Target, the hydrolase PcbD from Archaeoglobaceae: MKKIQAMRFGFFDSDGLKLRYFECGEGEPLILIHGLGDCIEGWTFQYDDFSKHFRVVALDLRGFGMSDVPESISVEDFARDVKNLIDHLGIERANLLGLSMGGVVCMEFYRQYPEMVKSLVLANTLHKLPDAGRAMFEQRLKLLESSPDMTQIAEFIAEMSIHQDRPELKELVKTIIRKNNKEFYTKVTAELGRINYEDLLPKIEVPTLVITAEFDVTTPPALGREIASLIPKCDIPN

Starting binder, a nanobody: QVQLVESGGGLVQAEGSLRLSCLVSGDISTMSVLGWYRQAPGKQREFVARIVADIRIEYADSVRGRFTISKDNSKKTLYLQMGSLQPEDTAVYYCRLFQFVTYWGQGTQVTVSS

Predicted complex (target, then binder):
Amino acid sequence: MKKIQAMRFGFFDSDGLKLRYFECGEGEPLILIHGLGDCIEGWTFQYDDFSKHFRVVALDLRGFGMSDVPESISVEDFARDVKNLIDHLGIERANLLGLSMGGVVCMEFYRQYPEMVKSLVLANTLHKLPDAGRAMFEQRLKLLESSPDMTQIAEFIAEMSIHQDRPELKELVKTIIRKNNKEFYTKVTAELGRINYEDLLPKIEVPTLVITAEFDVTTPPALGREIASLIPKCDIPN
Amino acid sequence: QVQLVESGGGLVQAEGSLRLSCLVSGDISTMSVLGWYRQAPGKQREFVARIVADIRIEYADSVRGRFTISKDNSKKTLYLQMGSLQPEDTAVYYCRLFQFVTYWGQGTQVTVSS
Repeated sequence: MKKIQAMRFGFFDSDGLKLRYFECGEGEPLILIHGLGDCIEGWTFQYDDFSKHFRVVALDLRGFGMSDVPESISVEDFARDVKNLIDHLGIERANLLGLSMGGVVCMEFYRQYPEMVKSLVLANTLHKLPDAGRAMFEQRLKLLESSPDMTQIAEFIAEMSIHQDRPELKELVKTIIRKNNKEFYTKVTAELGRINYEDLLPKIEVPTLVITAEFDVTTPPALGREIASLIPKCDIPN
Repeated sequence: QVQLVESGGGLVQAEGSLRLSCLVSGDISTMSVLGWYRQAPGKQREFVARIVADIRIEYADSVRGRFTISKDNSKKTLYLQMGSLQPEDTAVYYCRLFQFVTYWGQGTQVTVSS
């Protein structure tokens, strides 16, 4: 019988910042990288199942969760957070799973440290901001820039992301997003509008799984199919 | 400020049909959530149906299969086609637009007689 075992919480140093991590389970390392505005608690419903098969490791990227908030950010900085965590834990190669922004971080991590990647899971993510998504991105950025805090963006994200018959989940999402530092969240949002990993994807040589959600309005399934079409050793489930 | 004007309400007999319209003063062709809510006397306002960013359509369980939400971007109009109406569908029906903030219409009365 297996349960969540070997649970450890801790902090590690990344460029002088104190960042939070959580790990559970045993076996092959699986690194979970959260999306914009999320944290290690966002994986709550996955830890039990994943830890039956993996040594699961999750972090709060800089500026999120209980990790320190820096003044500036780049996607390269997020990738270095993951690198520094992996080094802190003595891991040589790992499976990486990135959700949304976390998928972008996975791509940047592979660009900088390809030898440390065993496989990739890219869930509900993007390799560039598609033309079709430009309007929503601009709307989100305007709302952030004009808002005094995270309240309105939390409402926006919950409305766009959560089905109307799930009011408890809508409130949970709003609570998580509201806790973010607005200035930092805005900087990260702007950074995500400038990324482009189109040239990297054909160079990814590790097994890769792309996961999409049928009703995802921010990263629609067609975008995942584009990512999968560019990566040589890629599966995308129906 | 965006304005929403509902129309099409009225008195109808049970099992009848009715089509509600909501004219929106702003553009509805992109990044918006458009929906219908209703409020019966003495009850809380409840969700009926919505269209999220032209990608996702959602219905309350109580109306699924009987109501159809749609929109016409060129006419800036949201519709609710209501069929197989029952007395329990009696309510004031409100149009909602969400873009940056929520906008509500004034409501239109639907009364279903037995």

The site on PcbD combines helix residues, including M136, Q139, F156, E159 and M160, with loops at I162 to Q164 and F215 to T218. Numbering is sequential along each chain, with no antibody scheme. All structures and binding effects described here are computed predictions, not measurements. Each mutant is built on and compared with the parent sequence, the best design so far.

Problem: What do R50P and R56S, both in CDR2, do to the starting design?

Solution: The mutant is predicted to bind far worse, with no reliable pose. Binder R50 normally forms a salt bridge with target E159, and both arginines hydrogen-bond to the target backbone. Proline and serine probably cannot replace these long, charged donors, though their separate costs are unknown.

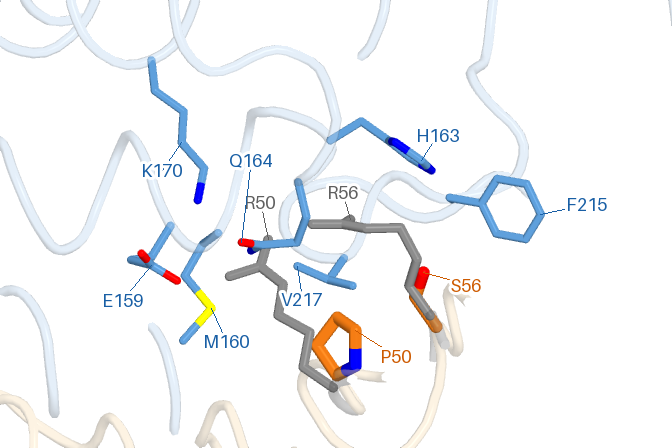
R50P and R56S near target E159, M160, Q164 and F215, with old side chains gray, new ones orange and target residues blue. Each close-up shows one of several predicted models, with close polar atoms joined by dashes; the text goes by what most predictions agree on, which may be fewer bonds.

Problem: How does R50L fare together with F100T in CDR3?

Solution: This pair is predicted to impair binding, and its placement is uncertain. Leucine cannot make R50's salt bridge, and threonine lacks the ring that lies against target Q139 and L143. Either loss could be responsible.

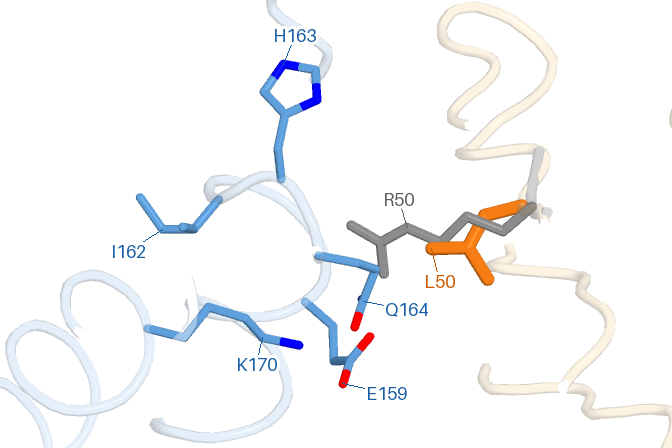
R50L near target E159, I162 and Q164.

Problem: What follows from S29Y in CDR1?

Solution: It is predicted to strengthen binding and joins the parent sequence. Serine has no lasting contact, whereas tyrosine rests against target Q139. The larger side chain probably extends the interface to a surface serine cannot reach.

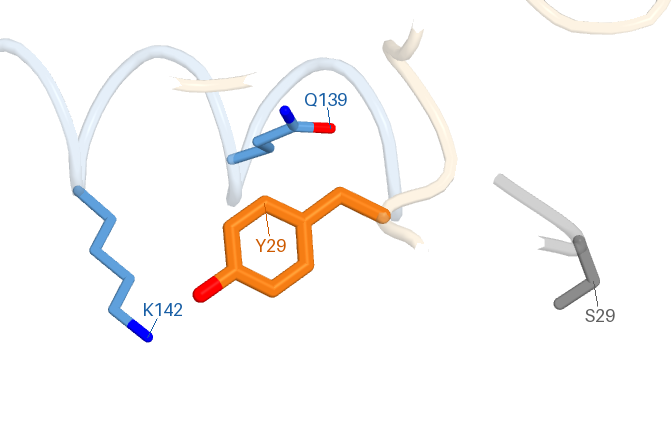
S29Y near target Q139 and K142, with the old binder overlaid on the new pose.

Problem: What happens when Y29T accompanies R96M in CDR3?

Solution: The mutant scores below the parent sequence. Binder Y29's contact with target Q139 and binder R96's salt bridge to target E159 disappear, with nothing steady in their place. Binder M31 also loses its backbone hydrogen bond to target Q139 and its packing against target M160, so the effect spreads beyond the substituted residues.

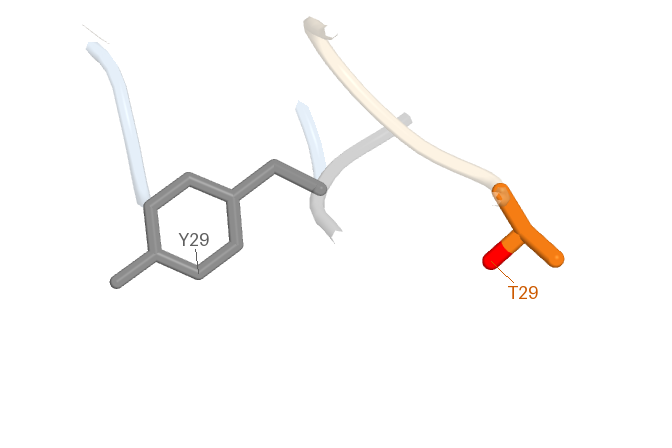
Y29T, with the old binder overlaid on the new pose and no target residue near enough to draw.

Problem: How does I55H in CDR2 compare?

Solution: Predicted binding is essentially unchanged, and the parent sequence keeps isoleucine. Both side chains lie against target F215 and V217, suggesting that this hydrophobic patch accepts more than one shape.

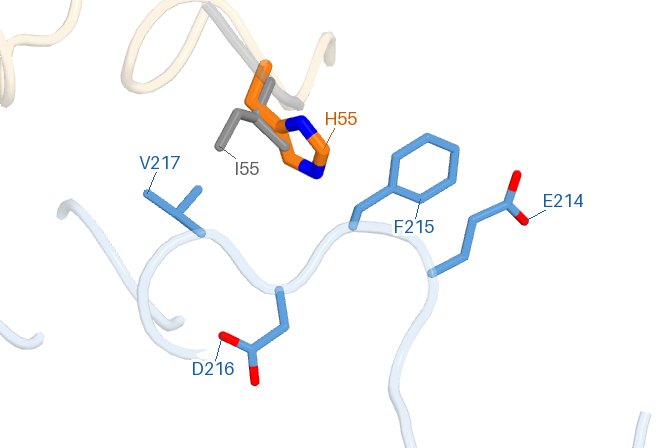
I55H beside target E214 to V217.

Problem: What does R96G do on its own?

Solution: It is predicted to destabilize the complex greatly, leaving no dependable pose. Glycine removes the salt bridge to target E159. The earlier mutant with methionine also lacks that bridge yet suffers less, so lost bulk or added backbone flexibility may contribute.

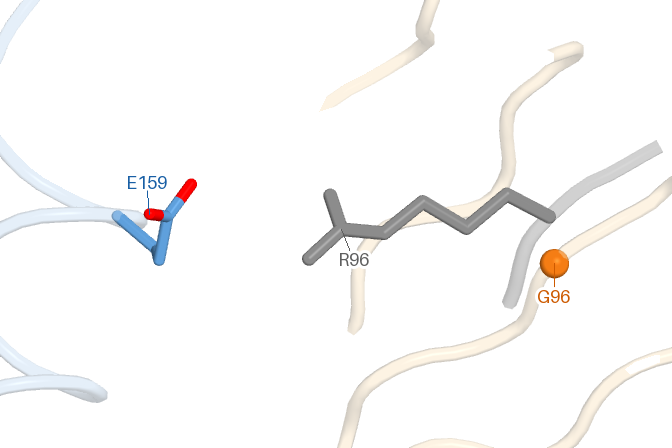
R96G with target E159.

Problem: What is the effect of combining R56P and F100A?

Solution: The mutant scores far below the parent sequence and cannot be placed with confidence. Proline cannot reproduce R56's hydrogen bond to the backbone of target M160 and may distort CDR2. Alanine removes the ring that meets target Q139, K142 and L143. The result does not separate these effects.

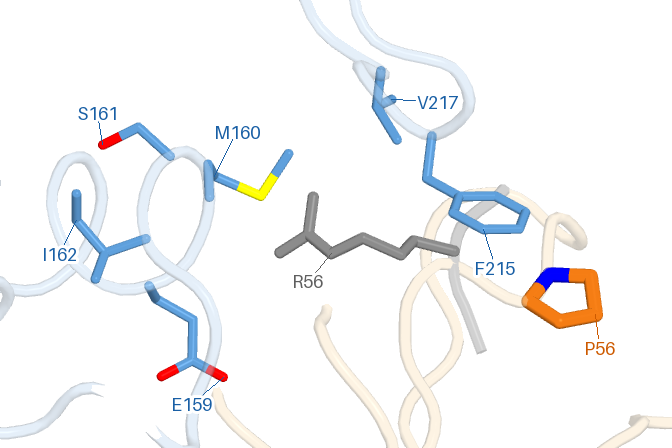
R56P near target M160, F215 and V217.

Problem: How does the binder respond to Y29D plus F98W in CDR3?

Solution: It is predicted to bind far worse, and no clear pose emerges. Aspartate replaces the ring against target Q139 with a short, charged group. Binder F98 fits against target E155, F156 and E159, where tryptophan may be too bulky, but neither explanation is tested alone.

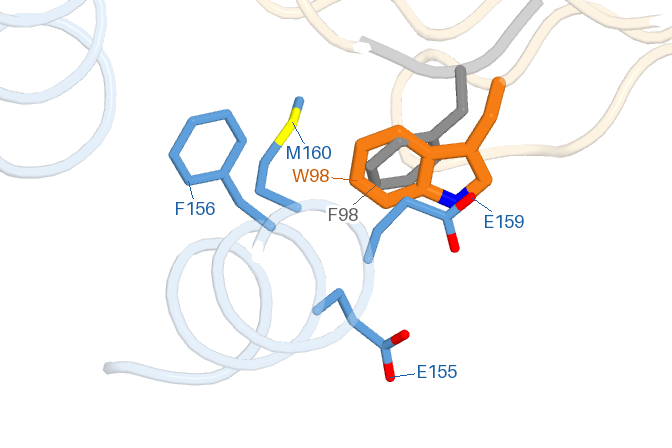
F98W near target E155, F156, E159 and M160.

Problem: What comes of T30V in CDR1 together with I55V?

Solution: The pair is predicted to improve binding, and both substitutions carry forward. Binder V30 keeps threonine's contact with target M136 and adds A135, while binder V55 still meets target F215 and V217. Exchanging a hydroxyl for a methyl at position 30 plausibly suits its nonpolar neighbours, although V55 may contribute too.

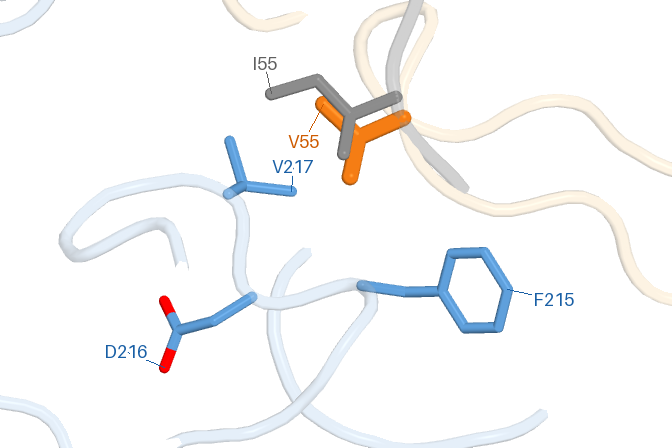
I55V beside target F215, D216 and V217.

Problem: Where does S32N in CDR1, paired with F100G, leave the design?

Solution: The mutant scores above the parent sequence and replaces it. Binder N32, like serine, only grazes target M160. G100 gives up the ring's packing and just brushes target L143, Q152 and F156, while binder M31 gains contact with target V217. The loops may settle differently, though the contacts explain little. Since the ring is dispensable here, the earlier losses with F100T and F100A may owe more to the accompanying arginine substitutions.

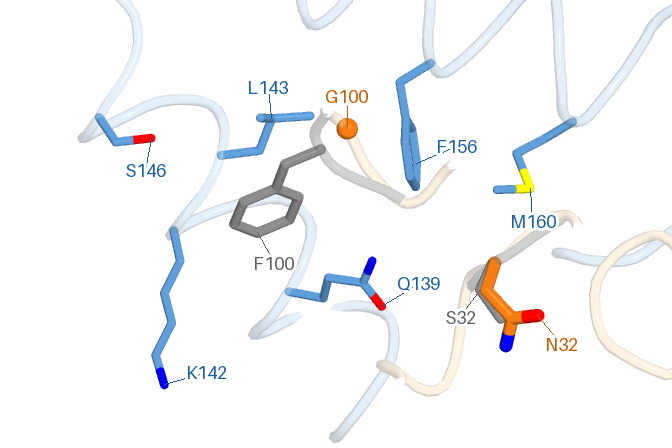
F100G and S32N near target Q139, L143, F156 and M160.

Problem: What do N32F and V33M, neighbours in CDR1, do together?

Solution: They are predicted to weaken binding sharply. Binder F32 gains packing against target A135, M136 and Q139, and binder M33 keeps valine's contact with target M160. The backbone of binder Q99 even gains a hydrogen bond to target Q139, but binder M31 loses target V217. Crowding is a possible cause; added contacts do not guarantee a better fit.

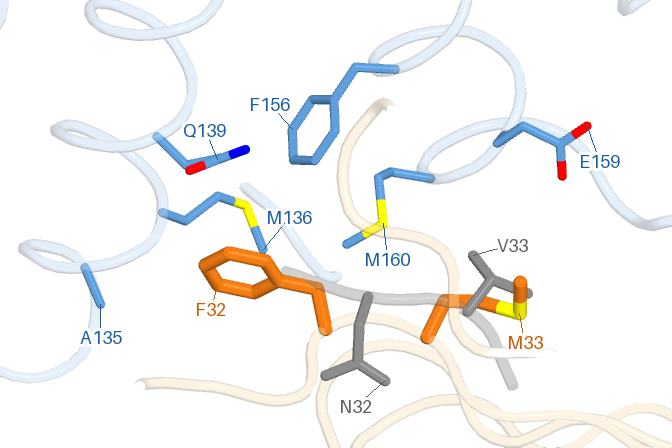
V33M and N32F near target A135, M136, Q139 and M160.

Problem: What about V33K with E58Q in CDR2?

Solution: This mutant is predicted to bind much worse, with no trustworthy pose. Lysine puts a charge where valine meets the nonpolar target M160, which is probably costly. Glutamine may also disturb binder E58's packing against target H163 and its hydrogen bond to the backbone of target Q164.

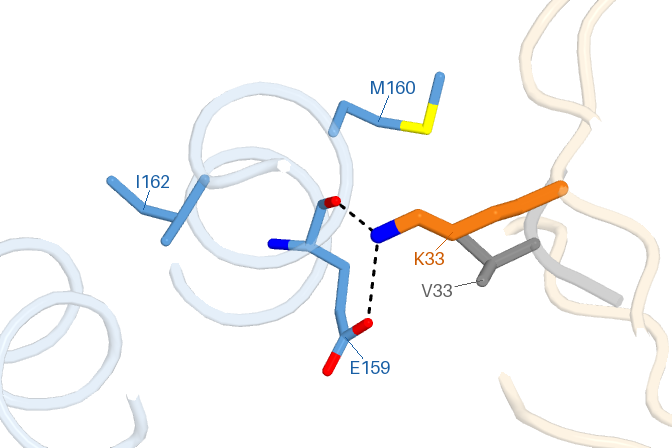
V33K near target E159, M160 and I162.

Problem: How does R56W fare alongside Q99T in CDR3?

Solution: The combination is predicted to destabilize the complex substantially. Tryptophan lies against target H163, F215 and V217 but loses the hydrogen bond to the M160 backbone. Binder T99 makes a backbone hydrogen bond to target Q139, which Q99 only skims. Elsewhere, binder R50 loses its hydrogen bond to target Q164, and binder E58 approaches the similarly charged target D165. These polar costs may outweigh the gains.

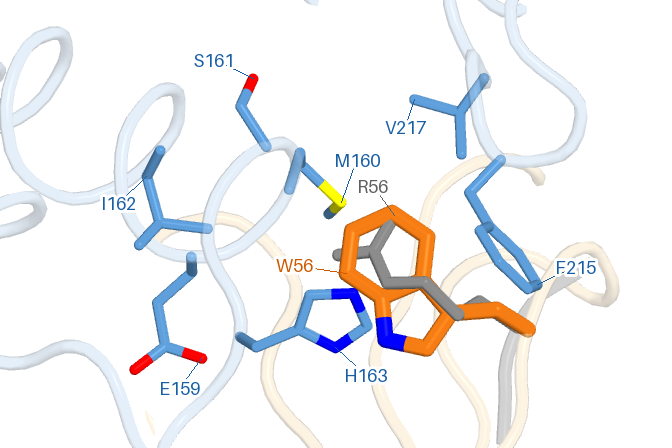
R56W near target M160, H163, F215 and V217.

Problem: And what does R56Y do alone?

Solution: It is predicted to impair binding. Tyrosine keeps contact with target F215 and adds H163, but the hydrogen bond to the M160 backbone goes, as does binder A53's contact with target V217. Aromatic packing apparently cannot stand in for arginine's polar reach.

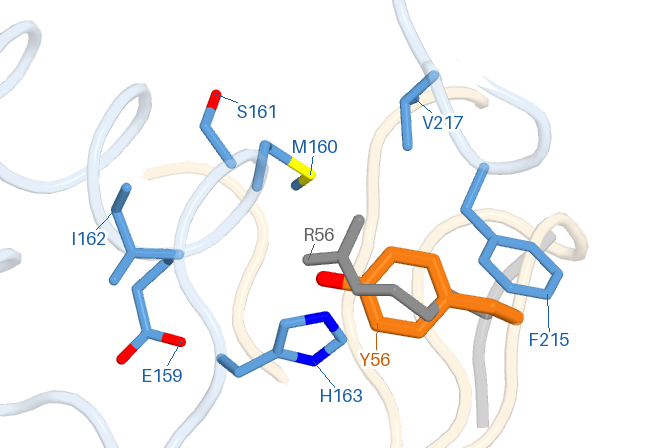
R56Y near target M160, H163 and F215.

Problem: What results from V52N in CDR2 together with R96E?

Solution: The mutant scores far below the parent sequence, and its pose is unresolved. Glutamate would face target E159 with a like charge in place of a salt bridge, while asparagine puts a polar amide where valine meets target M160. Both could contribute.

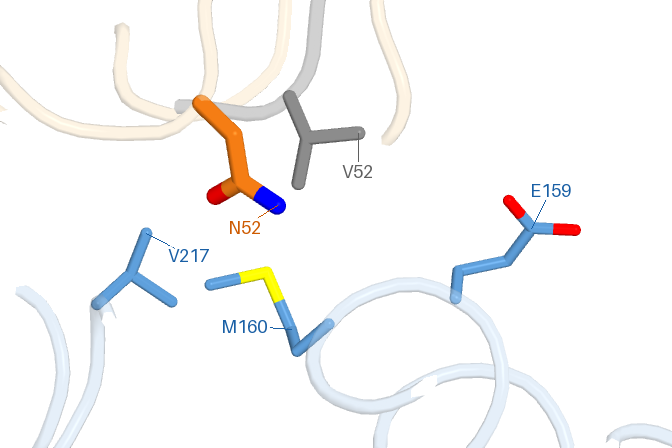
V52N near target E159, M160 and V217.

The best design overall carries S29Y, T30V, S32N, I55V and F100G. It has a confidently modelled interface and is predicted to bind far better than the starting nanobody.

Final sequence: QVQLVESGGGLVQAEGSLRLSCLVSGDIYVMNVLGWYRQAPGKQREFVARIVADVRIEYADSVRGRFTISKDNSKKTLYLQMGSLQPEDTAVYYCRLFQGVTYWGQGTQVTVSS

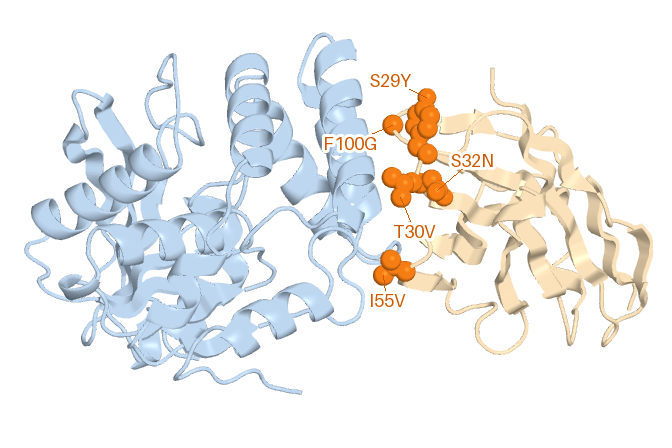
The whole final complex, with the target pale blue, the binder pale orange and side chains that differ from the start as orange spheres.

Against this target, the predictions favor a polar core of binder arginines: R50 and R96 pair with target E159, while R50 and R56 hydrogen-bond to the target backbone. Binder E58 and framework F47 engage the target loop around Q164.

Around that core, they favor modest nonpolar side chains: binder V30 against target A135 and M136, binder V33 and V52 against target M160, and binder A53 and V55 against target V217, with binder M31 spanning these patches. Aromatic rings suit binder position 29, against target Q139, and position 98, against target F156. Position 55 tolerates some variety, and position 100 can be glycine, at least alongside N32.

The predictions argue against replacing the core arginines, even with rings that add packing. With less certainty, because the substitutions come in pairs, they also disfavor extra bulk at binder positions 32, 33 and 98, and charged or polar replacements for the valines facing target M160.